Nanobody design against YdaF

The target is the bacterial putative ribosomal N-acetyltransferase YdaF.

Target sequence: MNYWQAETIRLRGVEPEDAQHFFRWNQDSERARQLDFVWPPISLSSVEGWAMEQSAQKFKDDAFHWVIETLDGQPVGSISTHDCNLRNGTFSYGVDVAEEHRGNGYAAEAIRLILRYYFEELRYHKVNVGVHSYNEASLRLHERLGFVREGALREAVYTRGRRYDMILFGMTADEFRDNESRLSARPDPR

Starting nanobody, numbered sequentially along the chain: QVQLVESGGGLVQAGGSLRLSCAASERTSGIVAMGWFRQAPGKEREFVAAINLYDGNTDYADSVKGRFTISRDNNKNTISLQMNSLKPEDTAVYYCAAQQLWARGIFLRLKEHWGQGTQVTVSS

Predicted complex (target, then binder):
């Protein structure tokens, strides 16, 4: 059984051909604002170079980049890990699903897969996630997945002439295990 | 983190040659371009040469075209700058730079990394 396959999606490695998907997705500046920042345009040539490099995957620092795709092969988004600290056993991730594919639970499935991998296969202890205070969908998603709100970095985000908070969430390996027991016991219509 | 290590600088007579090298400290995901800048005392830092690591395209400042050649070693994230027909006005600290493209979710962002610099001195 494929470890990276869930109920409706699978996670796979980046292929060079994914450059077209990432290039198109990166043109949605309002979505970029919600998840990161509004950045200057990135050329297709740069995205092609990045995808080729990602297809060769590096394993030295435990950080990985996956494409989220539906079971019939449709690429719908991406999830990646970063700030993997082996000494402390902590990591972070970033995830998004393209606008036309949202509302199907894909991000939740992707997050649960990578949490299982880092907690059960790599022996990490805790995940940390920051969410912009105005990204209400992501706030609800992390609460629903059982993340604990740990605080806020006040006025840490600037956009459109205003400052906003970064909301801090965390989950320990024990909390993940408890949450998975609860989520697996609920045969939800989702 | 990307760390860049330059080597190959030194003292050379006008008309001579030097070869600079720059390596990323380890294989690092997402480096899409590398290049060289230089800064002479009392002057602004100026572009010298760059190479795109995936399509191989190069670019050079007009002042070095025909004399300098940038090249890469794909296996090590290493670039070199062959500097021929050196002139006293090429005297400067030469900095290696790299552009890294990395993702958070579906969004890519560009980070620039700089080396410590290596002195090149061209004497008359």
């Amino acid at each position: 059984m494929n470890y990276w396959q869930a109920e409706t999606i699978r996670l796979r490695g980046v292929e060079p051909e994914d450059a077209q998907h990432f290039f198109r997705w990166n043109q949605d500046s309002e979505r970029a604002r919600q998840l990161d920042f509004v950045w200057p345009p990135i050329s297709l040539s740069s995205v092609e170079g990045w995808a080729m490099e990602q297809s060769a995957q590096k394993f030295k620092d435990d950080a990985f980049h996956w494409v989220i795709e539906t079971l019939d092969g449709q690429p719908v988004g991406s999830i990646s890990t970063h700030d993997c600290n082996l000494r402390n056993g902590t990591f972070s991730y970033g995830v998004d699903v393209a606008e036309e594919h949202r509302g199907n639970g894909y991000a939740a499935e992707a997050i649960r897969l990578i949490l299982r991998y880092y907690f059960e296969e790599l022996r990490y202890h805790k995940v940390n996630v920051g969410v912009h205070s105005y990204n209400e969908a992501s706030l609800r998603l992390h609460e629903r997945l059982g993340f604990v709100r740990e605080g806020a970095l006040r006025e840490a985000v600037y956009t459109r002439g205003r400052r906003y908070d970064m909301i801090l969430f965390g989950m320990t390996a024990d909390e993940f295990r408890d949450n998975e027991s609860r989520l697996s016991a609920r045969p939800d219509p989702r | 983190q990307v760390q860049l290590v330059e080597s190959g600088g030194g003292l050379v007579q006008a008309g001579g040659s030097l070869r600079l090298s720059c390596a990323a400290s380890e294989r690092t995901s997402g480096i899409v371009a590398m290049g060289w800048f230089r800064q002479a005392p009392g002057k602004e830092r100026e572009f010298v040469a760059a190479i795109n690591l995936y399509d191989g395209n190069t670019d050079y400042a007009d002042s070095v075209k025909g004399r300098f050649t940038i090249s890469r070693d794909n296996n090590k994230n290493t670039i070199s700058l062959q500097m021929n027909s050196l002139k006293p006005e090429d005297t400067a600290v030469y900095y290696c730079a790299a552009q890294q493209l990395w993702a958070r979710g579906i969004f890519l962002r560009l980070k620039e990394h700089w080396g410590q610099g290596t002195q090149v001195t061209v004497s008359s």

Every structure and every effect on binding described here is a computed prediction, not a measurement.

1. R104F+F107R appears, in the prediction, to impair binding to the target. The substitutions exchange a positive charge and an aromatic ring within the nanobody's CDR3. Neither this candidate nor the starting design settles into a reliable position on YdaF, so there are no contacts to explain the loss. The starting design remains the current lead.

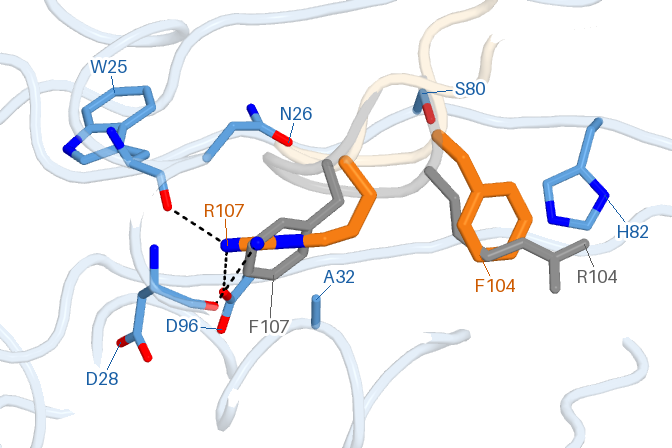
R104F+F107R near target W25, H82 and D96, with old side chains in gray, new ones in orange and target residues in blue. Here and below, any dashes link polar atoms that lie close in one sampled model; only those that persist from model to model count as bonds in the text.

2. Against the target, the G105E+L108F variant is predicted to perform worse than the current lead. It puts an acid in place of a flexible CDR3 glycine and enlarges a nearby leucine to a ring. The binding mode is still undefined, so I cannot assign the loss to either substitution, and both are dropped.

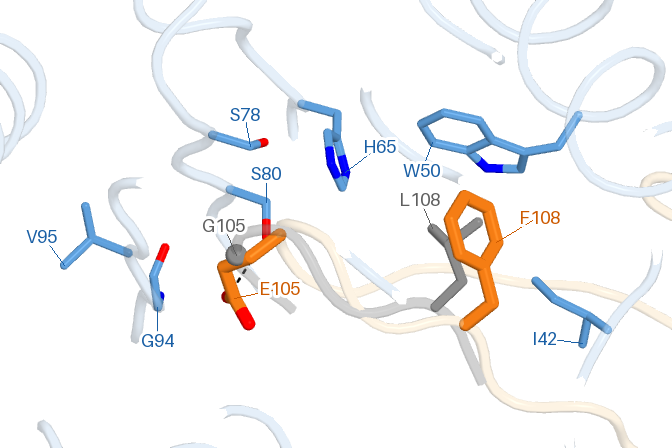
G105E+L108F near target I42, W50, S78 and S80.

3. Under A103H+I106W+F107V, predicted affinity for the target goes down. The tip of CDR3 gains rings at 103 and 106 and loses one at 107. This rearrangement also yields no dependable complex to interpret, and the starting design stays.

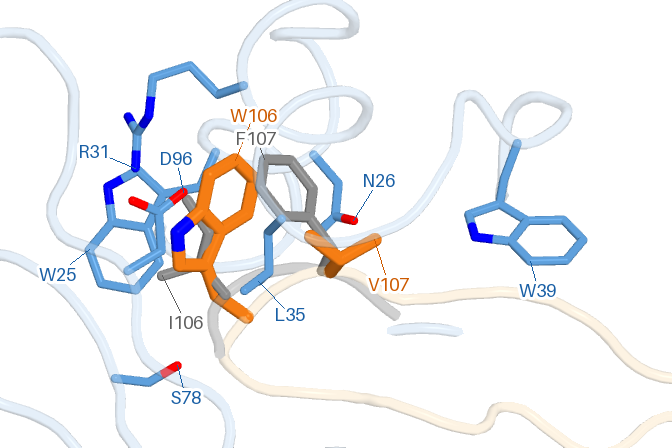
I106W+F107V near target W25, N26, L35 and D96.

4. The predicted outcome of S29Q+L110P for engagement of the target is an improvement. Now there is a defined complex to read. In CDR3, P110 rests against W39 and I42 in a target loop, while Q29 in CDR1 only brushes the target's E53 and Q57. Proline restricts the backbone and offers a nonpolar ring to tryptophan, so it may both shape CDR3 and anchor it, although the substitutions are not tested separately. This candidate becomes the current lead.

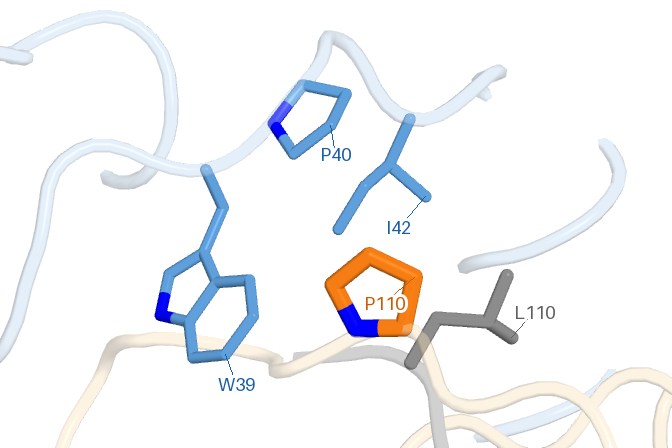
L110P beside target W39, P40 and I42.

5. G30N+R104S appears to weaken predicted binding. In the current lead, G30 of CDR1 grazes the target's E53, and R104 lies against the target's strand residue H82 and hydrogen-bonds to it. The candidate can no longer be placed with confidence. Asparagine may crowd the approach to the helix, or serine may give up useful contact, but the pair cannot distinguish these possibilities. Neither is kept.

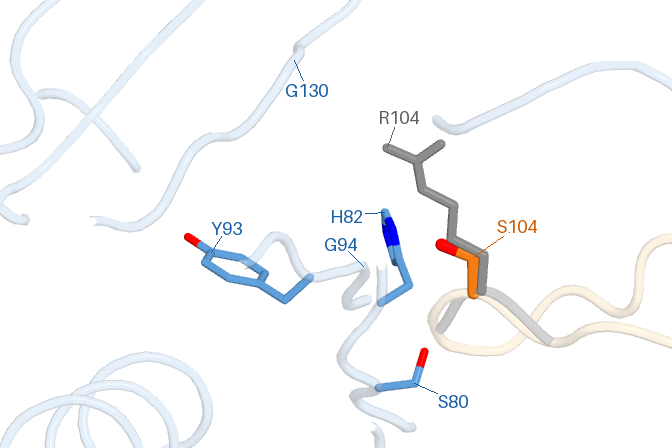
R104S near target S80, H82 and G94.

6. The R27F+L101M variant is predicted to do worse against the target than the current lead. R27 in CDR1 has no consistent partner, whereas L101 in CDR3 sits against S46 and W50 on a target helix. The defined binding mode disappears. Methionine is still hydrophobic, so if position 101 is responsible, leucine's branched shape probably matters too. The current lead is unchanged.

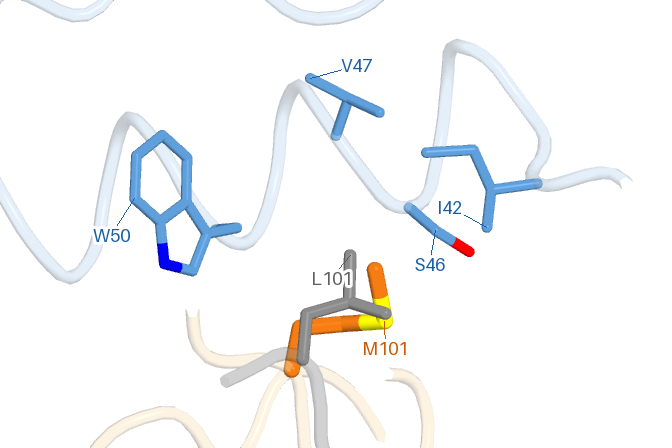
L101M near target S46, V47 and W50.

7. Under R104S+G105L, computed affinity falls sharply. Besides the contact between R104 and the target's H82, the current lead uses the backbone of G105 to hydrogen-bond with H65, S78 and S80 on the target's strands. The candidate has no reliable placement and is discarded. I suspect that so close an approach leaves little room for a side chain at 105, though R104S may contribute.

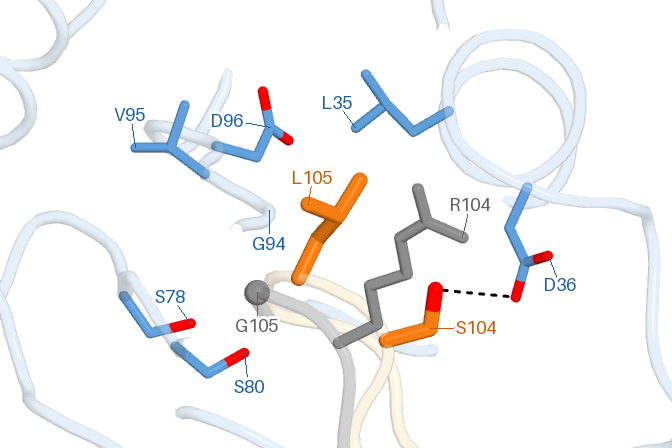
R104S+G105L near target S78, S80, G94 and D96.

8. For engagement of the target, the predicted outcome of D55E+R104F+F107R is a loss. Here the complex holds together. In CDR2, E55 keeps the aspartate's hydrogen bond to target S45 but brings its negative charge close to target E48. F104 lies against target H82, Y93 and G94, without arginine's hydrogen bond. R107 retains phenylalanine's contact with target A32 and L35, gives up N26, R31 and D96, and bonds to the backbone of W25 and D28. The nanobody's L101 also reaches target V47. Charge repulsion and the missing bond to H82 could outweigh these gains, and the candidate is set aside.

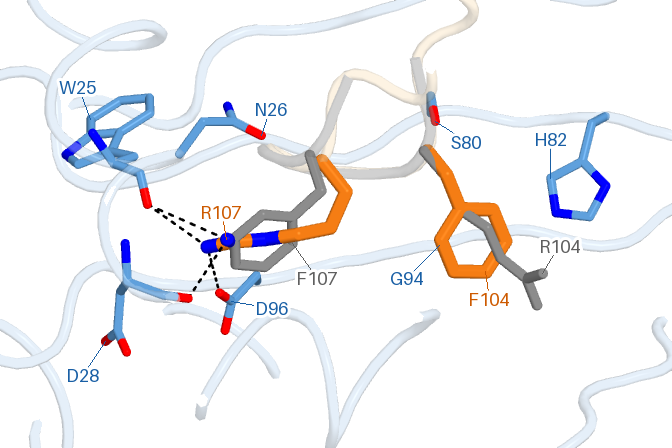
R104F+F107R near target W25, D28, H82 and D96.

9. Y54F+G105Y+P110V appears to impair binding severely in the model. It removes the hydroxyl from CDR2's Y54, which lies on the target helix at G49, M52 and E53. It also puts a large ring at the closely approaching G105 and replaces the proline that meets target W39 and I42. No credible complex remains. Crowding at 105 would fit the earlier candidates, but the other substitutions could share the cost. None is retained.

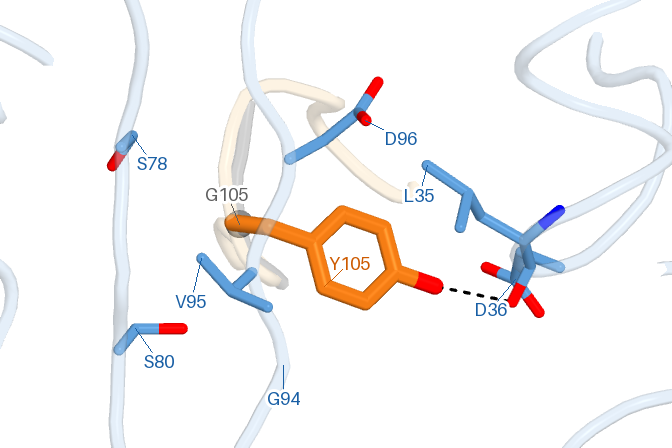
G105Y near target S78, S80, G94 and D96.

10. Against the target, the Q29S+Q100E variant is predicted to perform about as well as the current lead. The restored serine hydrogen-bonds to target Q54 and contacts Q57, where glutamine only skimmed E53 and Q57. Position 100 in CDR3 has no lasting partner either way. Glutamine at 29 therefore seems dispensable here, which points indirectly to L110P as the main contributor in candidate 4. The current lead keeps Q29 and Q100.

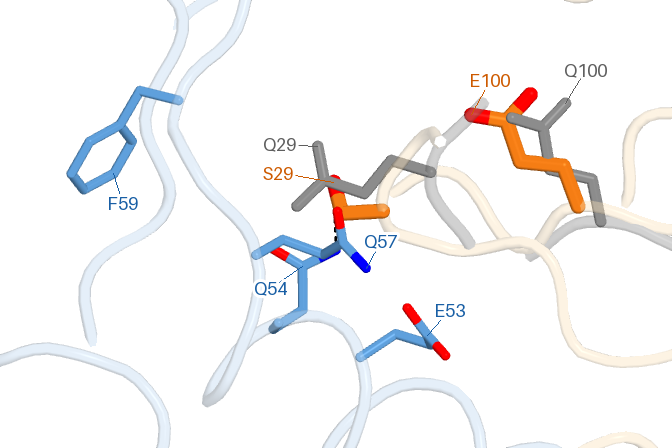
Q29S+Q100E near target E53, Q54 and Q57.

11. Under L101G+L108F+P110G, predicted affinity drops steeply. In the current lead, L108 nestles among target N26, I42, V47 and W50, with its backbone bonded to N26. L101 and P110 flank it, meeting the target's W50 and W39 respectively. The glycines remove nonpolar surface and probably loosen CDR3, while phenylalanine may fit poorly in the leucine's place. The candidate loses its defined position and is not carried forward.

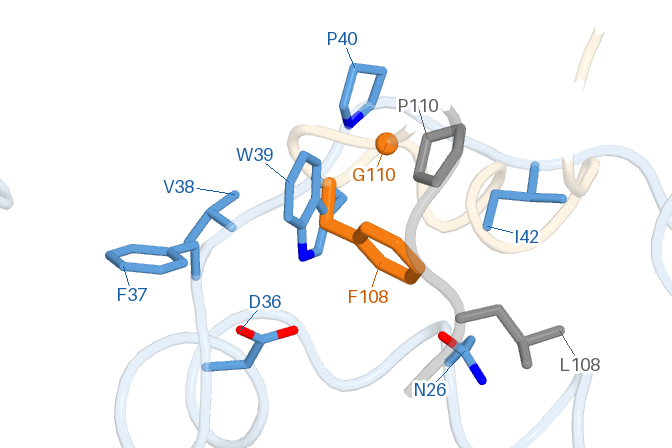
L108F+P110G near target N26, W39 and I42, with the variant laid onto the earlier design's pose.

12. The computed outcome of D55L+R104S+F107R for target engagement is a gain. L55 rests against target S45 instead of hydrogen-bonding to it, and the nanobody's N52 also loses its bond to S45. S104 makes only light contact around target H82. R107 still lies against target A32 and L35, bonds to the backbone of W25, and forms a salt bridge with D96, an acid that phenylalanine could only rest against. L101 adds contact with target V47.

Candidate 8 also carries F107R, but without that salt bridge, and R104S appears in the weaker candidates 5 and 7. I infer that the combination matters: no acid at 55 near target E48, and a small neighbor that may let R107 reach D96. All three substitutions enter the current lead.

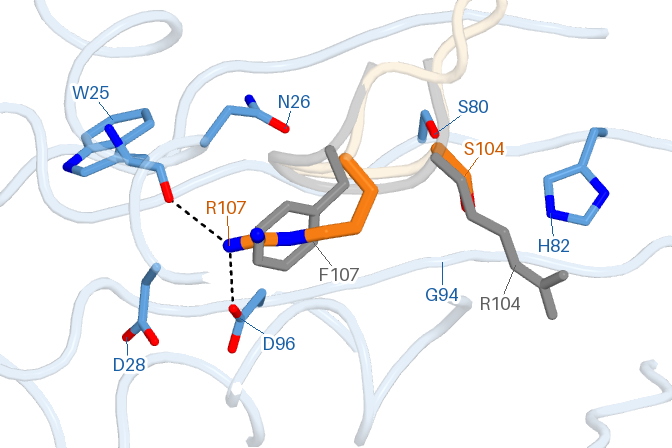
R104S+F107R near target W25, H82 and D96.

13. Q29S+L53W appears to reduce modelled binding. Q29 now lies against target Q57 and K60, whereas serine only grazes E53. Position 53 in CDR2 makes no sustained contact as leucine or tryptophan, and CDR1's V32 loses contact with target G49. Since Q29S is tolerated in candidate 10, either its surroundings have changed or the tryptophan shifts the loops indirectly. Both substitutions are dropped.

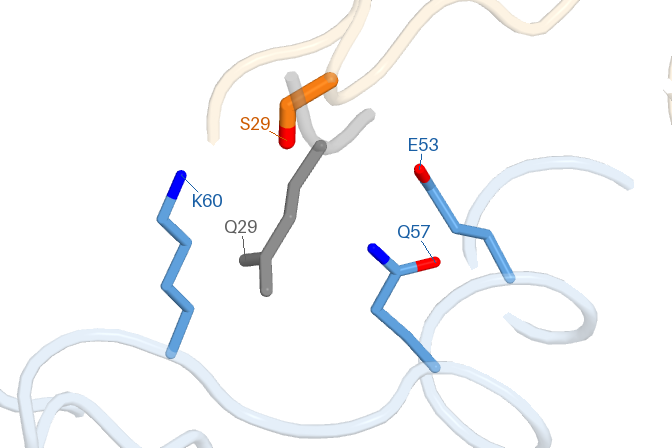
Q29S near target E53, Q57 and K60.

14. The R27K+Y54V variant fares worse against the target than the current lead in the prediction. K27 contacts target K60 and bonds to it through the backbone, where arginine hardly reaches it, and S104 gains a hydrogen bond to target H82. However, V54 keeps only target G49 and M52, losing E53, while V32 and L55 lose contact with target S46 and S45. The smaller valine may seat the nanobody less well along this helix. The current lead stands.

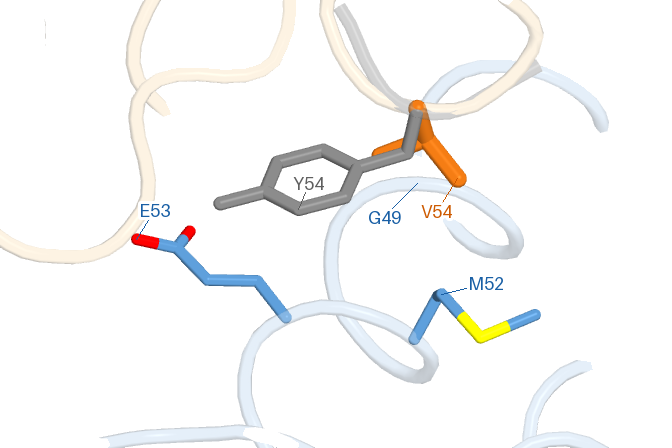
Y54V beside target G49, M52 and E53.

15. Under V32A+R109S, expected affinity for the target goes down markedly. V32 covers S46, G49 and W50 on the target helix, while R109 in CDR3 lies against target W39 and forms a salt bridge with D36. Alanine offers less nonpolar surface, and serine has neither arginine's reach nor its charge. Either could explain why the complex is no longer well defined, and neither is kept.

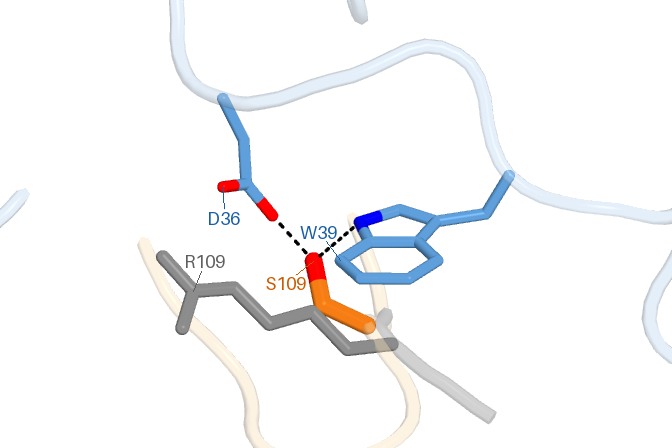
R109S beside target D36 and W39.

16. The predicted outcome of Y54E+L55G+L101Q for engagement is a large loss. Y54, L55 and L101 all meet the same target helix, between S45 and E53. The candidate places an acid near the target's E53, removes the side chain that meets S45, and offers a polar amide to V47 and W50. It has no trustworthy placement and is discarded, consistent with this surface preferring nonpolar partners.

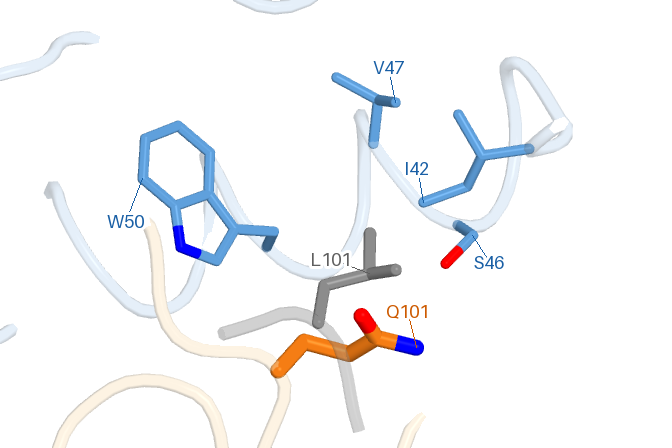
L101Q near target S46, V47 and W50.

17. N52Q+T58I appears to improve predicted binding greatly. Both positions are in CDR2. Q52 only brushes target S45, as asparagine does, and position 58 has no persistent target contact before or after. The only new contact is between L55 and target G49, so the contacts do not explain a gain this large. The pair may stabilize the shape of CDR2, but that is conjecture. Both substitutions are kept.

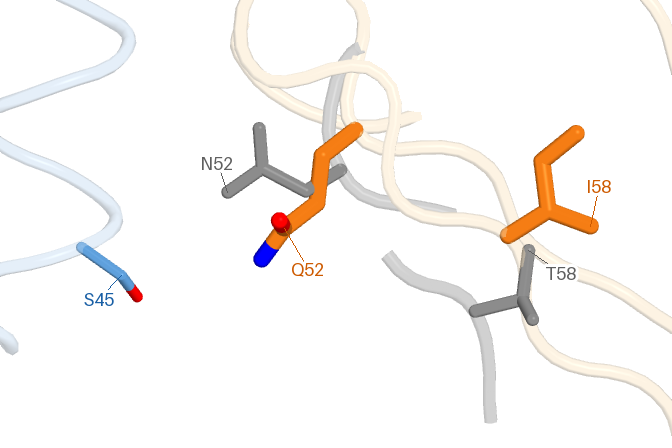
N52Q+T58I near target S45.

Candidate 17 is the best design overall. It carries S29Q+N52Q+D55L+T58I+R104S+F107R+L110P, has a confidently modelled interface, and is predicted to bind far better than the starting nanobody.

Final sequence: QVQLVESGGGLVQAGGSLRLSCAASERTQGIVAMGWFRQAPGKEREFVAAIQLYLGNIDYADSVKGRFTISRDNNKNTISLQMNSLKPEDTAVYYCAAQQLWASGIRLRPKEHWGQGTQVTVSS

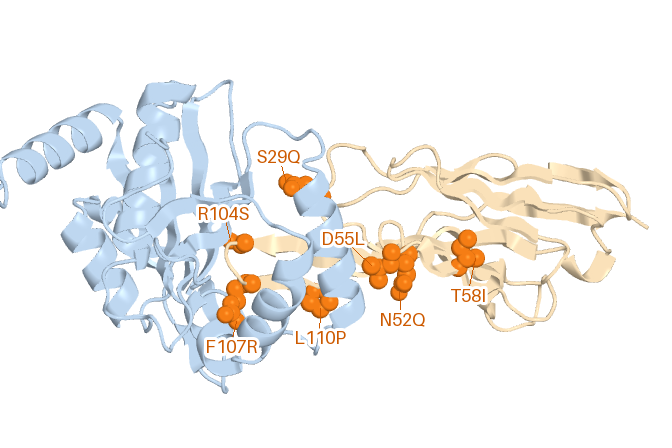
The final complex, with the target in pale blue, the nanobody in pale orange and the side chains that differ from the start as orange spheres.

The predictions favor a binder that covers the target helix from S45 to Q54 with largely nonpolar side chains while extending CDR3 to the strands. On the helix, the nanobody uses valine at 32, tyrosine at 54 and leucines at 55, 101 and 108, with A103 also meeting target W50. Polar contacts finish the edge, where Q29 bonds to target Q54 and the backbone of G30 to E53.

At the strands, the favored arrangement is a small serine at 104, bonded to target H82, and glycine at 105, whose backbone meets H65, S78 and S80. I106 supplies a hydrophobic contact with target F22 and W25. Arginines at 107 and 109 pair with target D96 and D36, and proline at 110 rests on W39 and I42. Q52 and I58 are favored together, despite making little direct contact.

The predictions argue against adding a side chain at 105, placing acids near target E48 or E53, trimming the residues that cover the helix, or replacing L101, L108, R109 or P110. Because every candidate changes several positions, these preferences are better supported as combinations than as rules for single residues.